# Side-chain choices in a minibinder against a Mesorhizobium DUF4189 protein

The target, a DUF4189 domain-containing protein from Mesorhizobium: MTPRHVKSTIASILAGFLVFTAPGIGTAESLAGSKGETRFYPYLPKNPKDPCTMAYKAYVAAGGHSAYASTPYSRVRSLYIICGSRLNAPSQQAAEELALKSCQATRNSYKVTTGGGCEIAASK

The starting design, a helical minibinder of 87 residues: SDEEVEAAIERYWDIMAEAADLIEEVEAQGGRPASRAQKRRARRLIRKLERIERELRRVANAEYARQVRRLLRNSEQIKSRLRALLQ

Predicted complex (target, then binder):
């Protein structure tokens, strides 16, 4: 497969999809709405099977305290986005910490150029 | 509405991706100036950026205000690089 299409497509690497399948019983729904407290709207690659796009959609669908972290799309030459998420954590703060940790661990593993460090895009 | 702002941000990213492609294309030419066709693309992208900047200002709400300001700053940087291709 020739790599010439990489220039026009942002590649993304999902921070290992660590689905916390906590059953969610007794875990209160987040009061922040489905998109939660948004600090920036993340870049979502158009391929619907892209791991970061799927992770953000899972974040929106989750009812419990959840967070989505991403490297920003702010550099012209950056071809990569790294993301991480945590769904249905015990608290919004825990969700944020775990999503950032997941995103940063993946960023350290892949050694690719991104538009910046991992930041929380949204949490609830 | 949040949907309007988010849709505008997505269009902004599409335009920025096209601008990145053009800038990289010209930079790969080893110092040769942009071709006539590349200059037309640069002018078109500058106009698209100016239109999406106006859209973002119009639809921005309190939740997205910080992000929109950052996007507008980045757009100015990219327009400067696109204008440099025209010289």
């Amino acid at each position: 497969m020739t790599p010439r299409h990489v220039k026009s497509t942002i590649a993304s690497i999902l921070a290992g999809f660590l689905v916390f399948t906590a059953p969610g019983i007794g875990t209160a729904e987040s009061l922040a709405g489905s998109k939660g407290e948004t600090r920036f709207y993340p870049y979502l690659p158009k391929n619907p099977k892209d791991p970061c796009t799927m992770a953000y959609k899972a974040y929106v669908a989750a009812g419990g305290h959840s967070a989505y972290a991403s490297t920003p799309y702010s550099r012209v030459r950056s071809l990569y986005i790294i993301c991480g998420s945590r769904l249905n954590a015990p608290s919004q703060q825990a969700a944020e910490e775990l999503a950032l940790k997941s995103c940063q661990a993946t960023r350290n593993s892949y050694k690719v150029t991104t538009g910046g460090g991992c930041e929380i895009a949204a949490s609830k | 509405s949040d949907e309007e702002v988010e849709a505008a941000i997505e269009r902004y990213w599409d335009i920025m991706a096209e601008a990145a492609d053009l800038i990289e294309e010209v930079e790969a030419q080893g110092g040769r100036p942009a071709s006539r066709a590349q200059k037309r693309r640069a002018r078109r992208l500058i106009r698209k950026l100016e239109r999406i900047e106006r859209e973002l200002r119009r639809v921005a709400n309190a939740e997205y205000a910080r992000q929109v300001r950052r996007l507008l700053r980045n757009s100015e940087q990219i327009k400067s690089r696109l204008r440099a291709l025209l010289q």

The site lies mainly on two target loops. One runs from Glu37 to Tyr43 and includes the aromatic residues Phe40 and Tyr41. The other runs from Pro72 to Leu79 and holds Val76 between two arginines. The binder faces the target with helix 1, helix 3 and the loop leading into helix 3.

All structures and binding changes described here are computed predictions, not experimental observations. Each step makes one swap in the template, the best design so far.

## Helices 1 and 3 against the two loops

Step 1 puts methionine in place of Trp13, a helix 1 residue that rests against the target's Tyr41, Pro42, Tyr43 and Tyr73. Binding is predicted to be compromised, and the template keeps tryptophan. The variant cannot be placed reliably on the target, but a flexible chain is plausibly a poor substitute for a broad ring that reaches both loops.

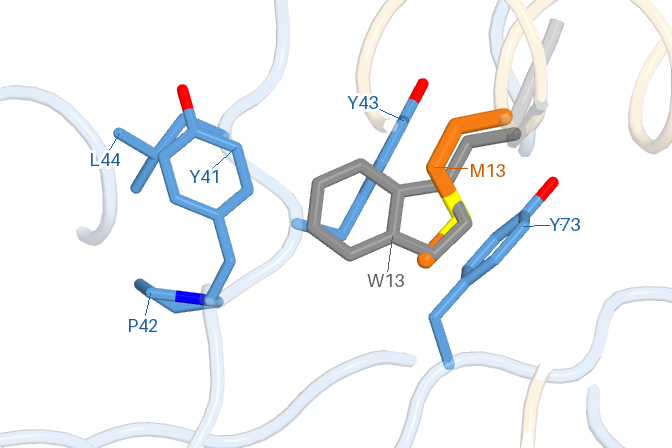
Methionine (orange) in place of the binder's Trp13 (gray), with target residues Tyr41, Pro42, Tyr43, Leu44 and Tyr73 in blue. In every panel, a dashed line is a polar contact in that particular model; a bond that most other predictions lack is treated as absent in the text.

Step 2 puts aspartate in place of Asn74, which sits on helix 3 without a lasting target contact. For predicted binding, the swap is highly beneficial, and this variant becomes the template. Asp74 forms a salt bridge with the target's Arg77, hydrogen-bonds to its Ser74 and lies against its Val76.

The binder also shifts. Its Arg66 pairs with target Glu119, and its Arg70 and Gln77 meet target Pro72 and Val76, respectively. Binder Glu6 loses a salt bridge to target Lys35, and binder Glu63 loses its hydrogen bonds to target Thr38. The gain may reflect both the new charge pair and the new seating.

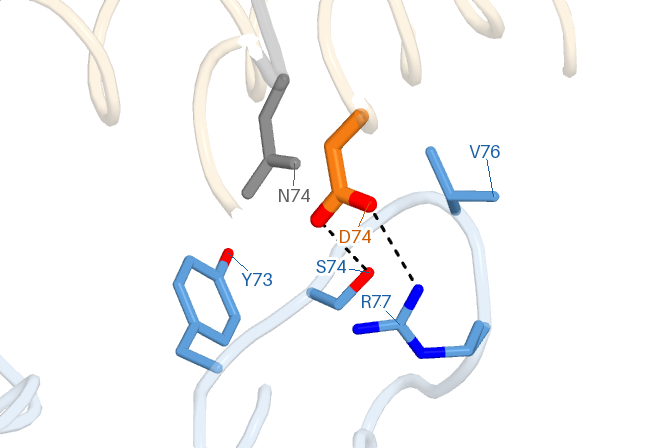
Aspartate in place of the binder's Asn74, with target Tyr73, Ser74, Val76 and Arg77.

Step 3 puts isoleucine in place of Asp74, the partner of target Ser74, Val76 and Arg77. The computed verdict for binding is severe impairment, so aspartate stays. Isoleucine only grazes target Ser74, and the binder's Arg66 and Gln77 lose their new contacts, although its Glu6 regains target Lys35. A bulky, uncharged side chain probably fits poorly beside serine and arginine.

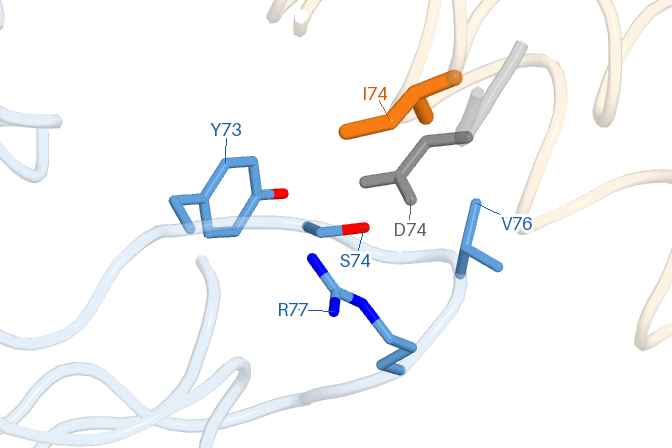
Isoleucine in place of the binder's Asp74, with target Tyr73, Ser74, Val76 and Arg77.

Step 4 puts leucine in place of Trp13, whose ring meets the target's Pro42 and neighboring tyrosines. The swap seems to diminish predicted affinity greatly and is dropped. No dependable bound arrangement emerges, but the result suggests that hydrophobic character alone is insufficient here.

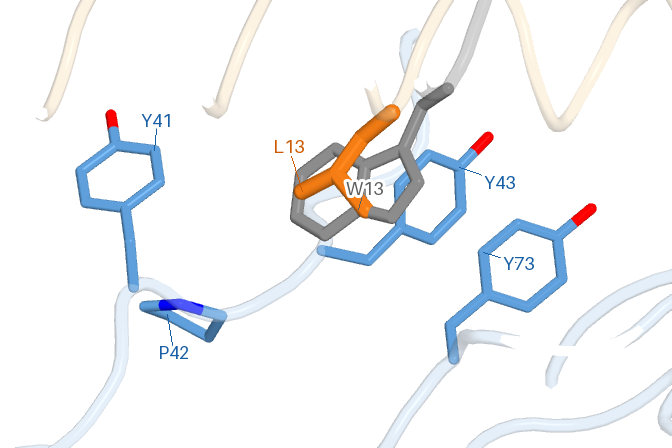
Leucine in place of the binder's Trp13, with target Tyr41, Pro42, Tyr43 and Tyr73.

Step 5 puts threonine in place of Glu24, a helix 1 residue hydrogen-bonded to target Ser8. Binding is expected to be essentially untouched, and the template stands. Threonine finds no stable partner, which implies that the bond to Ser8 contributes little.

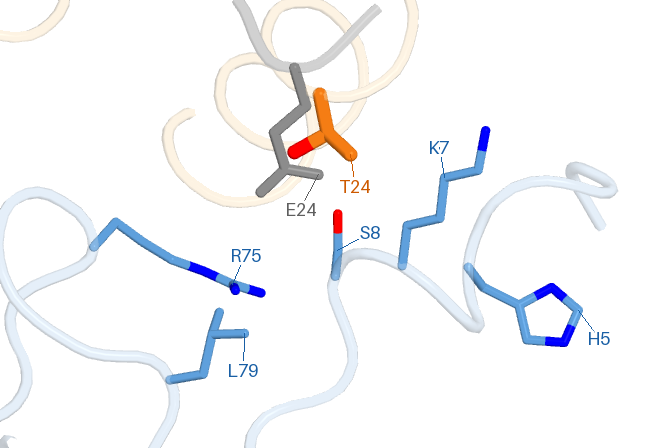
Threonine in place of the binder's Glu24, with target His5, Lys7, Ser8, Arg75 and Leu79.

Step 6 puts valine in place of Ile9, which leans from helix 1 onto target Tyr41. For modelled binding, the swap is highly detrimental, and isoleucine stays. Valine keeps no consistent contact with the target. It is only one carbon smaller, but that carbon apparently provides the reach to the ring.

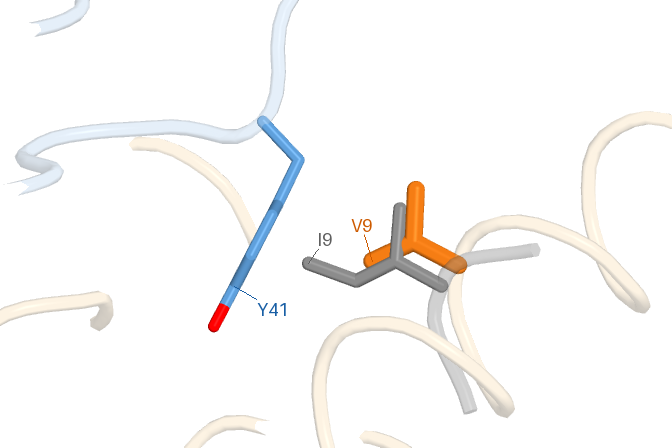
Valine in place of the binder's Ile9, with target Tyr41.

## Around the target's arginine-bearing loop

Step 7 puts leucine in place of Asp74, which touches target Ser74, Val76 and Arg77. The predicted verdict is severe impairment, and the template is unchanged. The complex is too uncertain for its contacts to be read. As with isoleucine, nonpolar bulk in a polar setting is a likely cause.

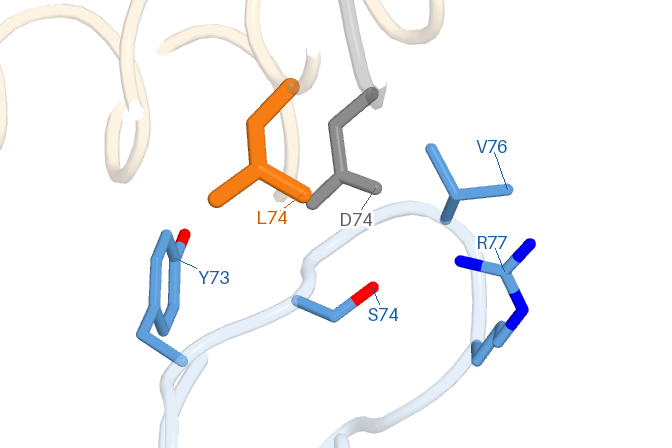
Leucine in place of the binder's Asp74, with target Tyr73, Ser74, Val76 and Arg77.

Step 8 puts aspartate in place of Met16, a helix 1 residue in light contact with target Arg75 and Val76. The swap seems to enhance predicted affinity and enters the template. Asp16 hydrogen-bonds to the backbone of both residues and nestles against target Ser74 and Arg75. Binder Ala20 now meets target Val76, while binder Asp74 and Gln77 release it, and Asp74 also loses its bond to target Ser74. A carboxylate readily accepts hydrogen bonds from backbone NH groups, which probably anchors this loop to helix 1.

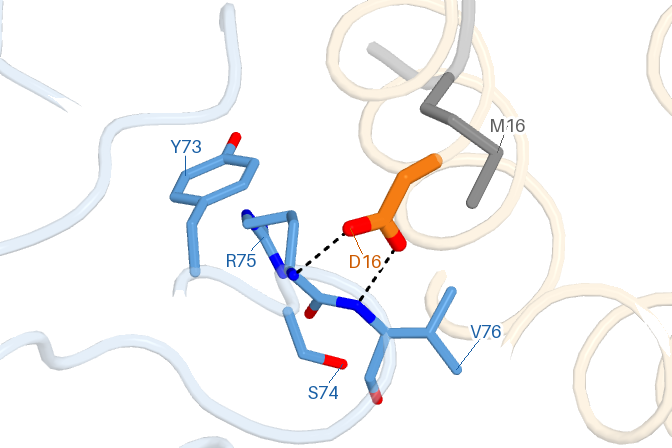
Aspartate in place of the binder's Met16, with target Tyr73, Ser74, Arg75 and Val76.

Step 9 puts threonine in place of Asp16, which bonds to the backbone of target Arg75 and Val76. Binding is predicted to be compromised, so aspartate remains. Threonine merely brushes Arg75. Binder Ala20 leaves Val76 and binder Asp21 loses a salt bridge with Arg75, though binder Asp74 recovers its bond to target Ser74. A short, neutral side chain apparently cannot hold the loop as a carboxylate does.

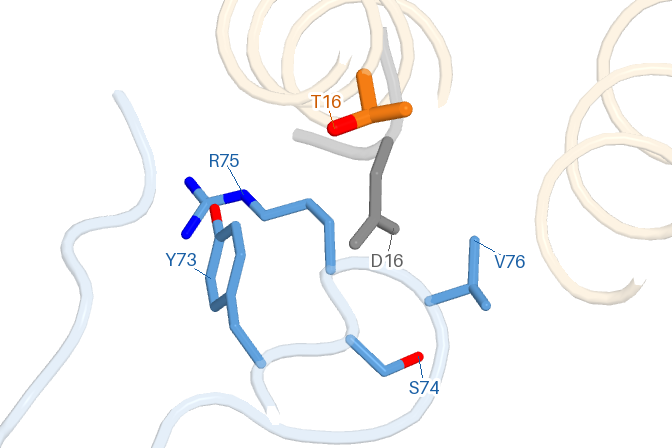
Threonine in place of the binder's Asp16, with target Tyr73, Ser74, Arg75 and Val76.

Step 10 puts glutamate in place of Gln77, a helix 3 residue that skims the target's Arg77. For predicted binding, the swap is neutral, and it is not carried forward. Glutamate does form a salt bridge with that arginine, but the cost of shedding water may cancel the attraction.

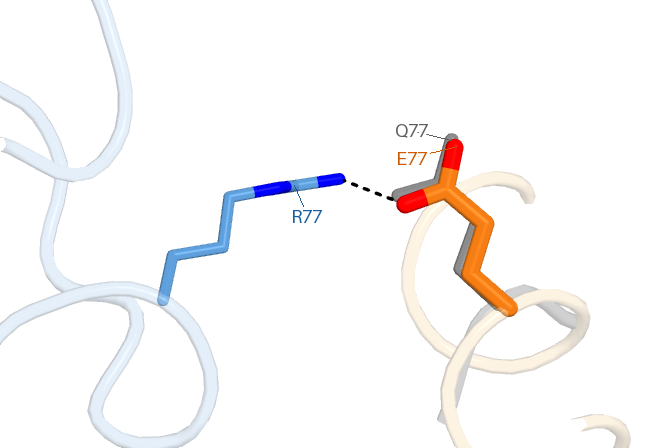
Glutamate in place of the binder's Gln77, with target Arg77.

## Along the target's aromatic loop

Step 11 puts aspartate in place of Glu10, which lies against target Tyr41 from helix 1 and hydrogen-bonds to it. The computed verdict is no appreciable change, and glutamate stays. Aspartate preserves both interactions, so either length appears to serve.

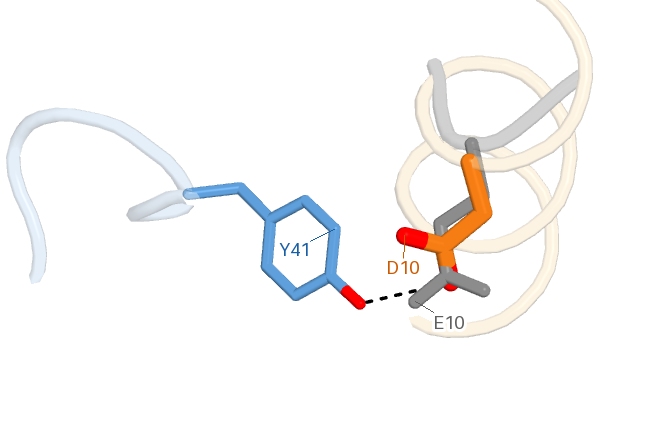
Aspartate in place of the binder's Glu10, with target Tyr41.

Step 12 puts phenylalanine in place of Gln67, a helix 3 residue that contacts target Phe40 and Tyr41 and hydrogen-bonds to the Tyr41 backbone. The swap seems to diminish predicted affinity and is set aside. Only the Phe40 contact survives. The new ring cannot form the backbone bond, which probably accounts for part of the loss.

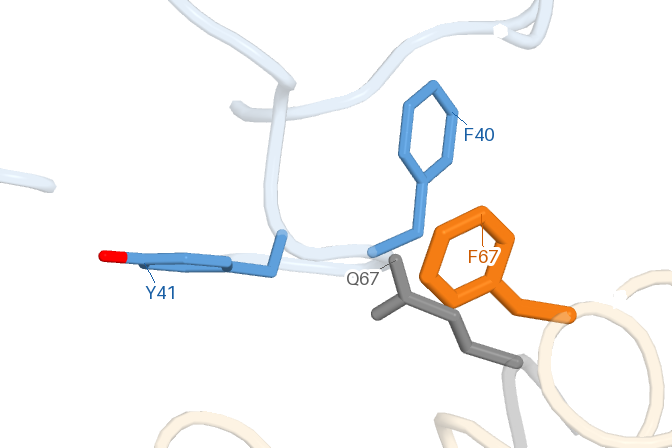
Phenylalanine in place of the binder's Gln67, with target Phe40 and Tyr41.

Step 13 puts aspartate in place of Glu63, a binder loop residue now in glancing contact with target Thr38 and Arg39. Binding is expected to be largely untouched, and the template stands. Aspartate just reaches Arg39, suggesting that neither acid does much here.

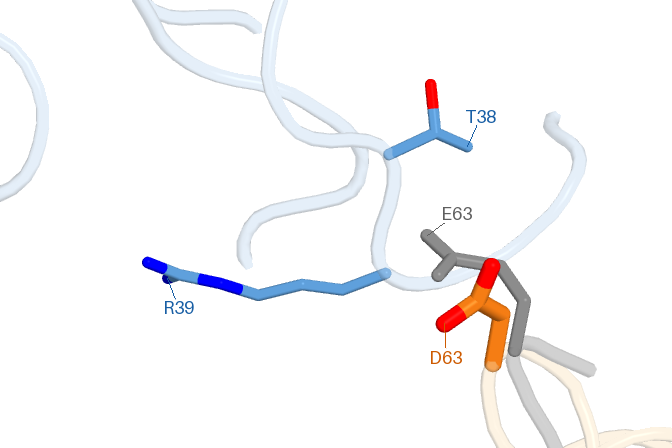
Aspartate in place of the binder's Glu63, with target Thr38 and Arg39.

Step 14 puts arginine in place of the same Glu63, beside target Thr38 and Arg39. For predicted binding, the swap is beneficial, and it joins the template. Arg63 lies along Thr38 and hydrogen-bonds to its backbone. Arginine's length and hydrogen-bond donors probably let it engage a carbonyl that neither acidic side chain can use.

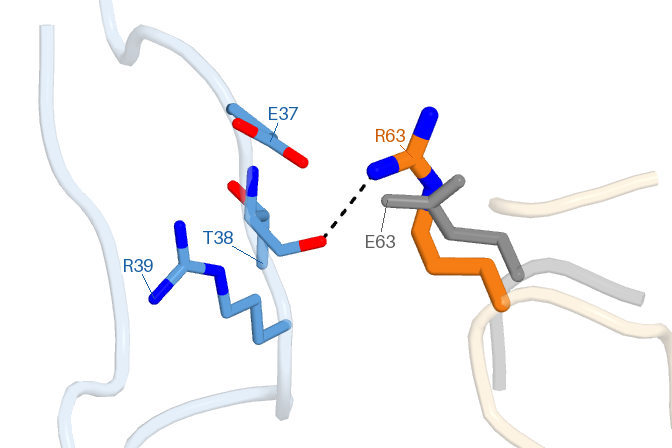
Arginine in place of the binder's Glu63, with target Glu37, Thr38 and Arg39.

Step 15 puts asparagine in place of Gln67, which spans target Phe40 and Tyr41 and bonds to the latter's backbone. The modelled verdict is impairment, so glutamine remains. Asparagine retains the backbone bond and the Phe40 contact but no longer presses against Tyr41. Together with step 12, this suggests that the position needs an amide with enough length to cover Tyr41.

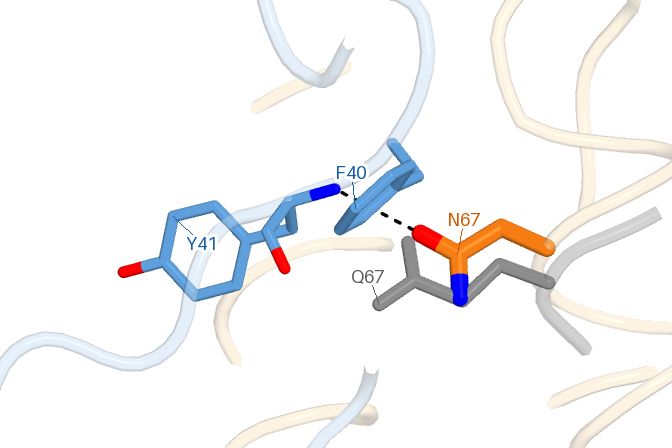
Asparagine in place of the binder's Gln67, with target Phe40 and Tyr41.

Step 16 puts tyrosine in place of Trp13, amid target Tyr41, Pro42, Tyr43 and Tyr73. The swap seems to diminish predicted affinity, and tryptophan stays. Tyrosine keeps all these partners and adds a hydrogen bond to the Tyr41 backbone. Binder Asp14 also gains a salt bridge with target Lys46, and binder Asp16 meets target Tyr73. The contacts do not explain the loss, though tryptophan's larger surface may matter.

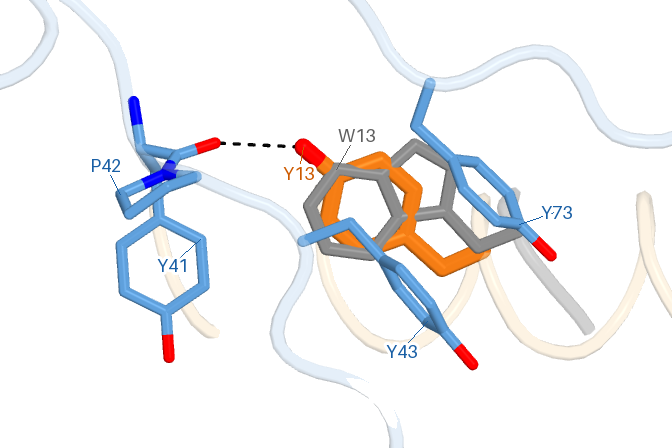
Tyrosine in place of the binder's Trp13, with target Tyr41, Pro42, Tyr43 and Tyr73.

## The binder's loop and helix 3

Step 17 puts arginine in place of Tyr64, a binder loop residue lying against target Thr38, Phe40 and Tyr41. Binding is predicted to be compromised, and tyrosine is kept. Arginine exchanges that packing for a hydrogen bond to the Thr38 backbone, which apparently does not repay the loss of the aromatic contacts.

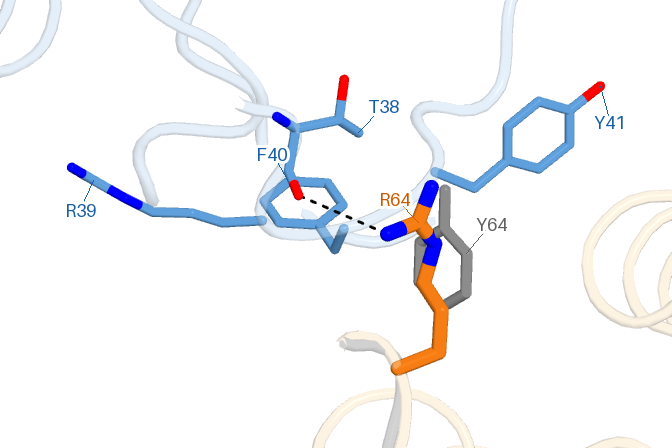
Arginine in place of the binder's Tyr64, with target Thr38, Arg39, Phe40 and Tyr41.

Step 18 puts glycine in place of Asp74, which in this template forms a salt bridge with target Arg77. For predicted binding, the swap is neutral, and aspartate stays. Glycine scarcely reaches Arg77, but binder Asp16 gains packing and a hydrogen bond with target Ser74, and binder Ile23 meets target Val76. These contacts may compensate, and Asp74 may matter less once Asp16 holds the loop. Isoleucine and leucine were tested without Asp16, so their penalty could reflect bulk, the earlier template or both.

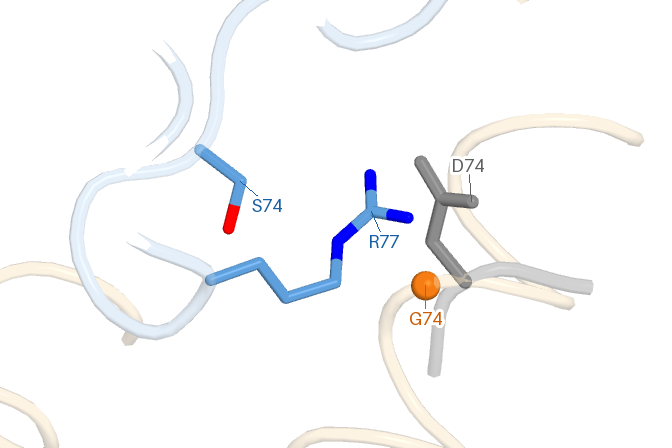
Glycine in place of the binder's Asp74, with target Ser74 and Arg77.

## The interface as a whole

The best design of the series: SDEEVEAAIERYWDIDAEAADLIEEVEAQGGRPASRAQKRRARRLIRKLERIERELRRVANARYARQVRRLLRDSEQIKSRLRALLQ

It carries aspartate in place of Met16, arginine in place of Glu63 and aspartate in place of Asn74. Its predicted binding is far better than that of the starting design, and its interface is modelled with confidence.

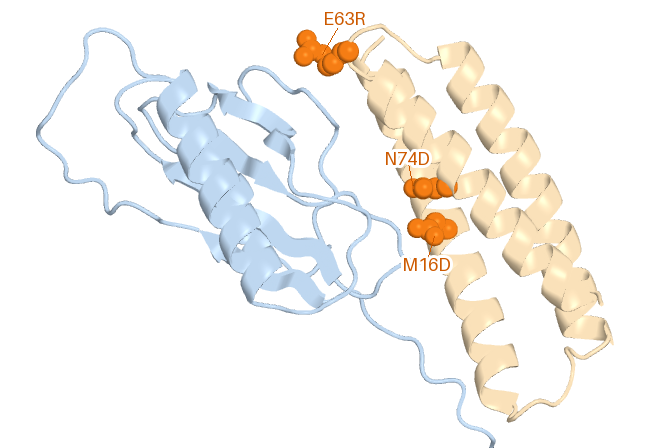
The whole final complex, with the target in pale blue, the binder in pale orange and the side chains that differ from the start as orange spheres.

On the target's aromatic loop, the predictions favor close packing around Tyr41. The binder supplies it with tryptophan at position 13, isoleucine at 9, tyrosine at 64 and glutamine at 67, which also bonds to the target backbone. Either acid serves at binder position 10, and arginine at 63 extends the interface to the backbone of target Thr38.

On the target's arginine-bearing loop, the predictions favor well-placed carboxylates. Aspartate at binder position 16 holds the backbone of target Arg75 and Val76. Aspartate at binder position 74 pairs with target Arg77, although glycine is tolerated there in a template containing Asp16.

The predictions argue against smaller side chains at binder positions 9, 13 and 67, phenylalanine at 67, arginine at 64, a return to methionine or a change to threonine at 16, and bulky hydrophobic residues at 74. They give no automatic reward for an added salt bridge or hydrogen bond, and they favor new polar contacts that leave the packing around target Tyr41 intact.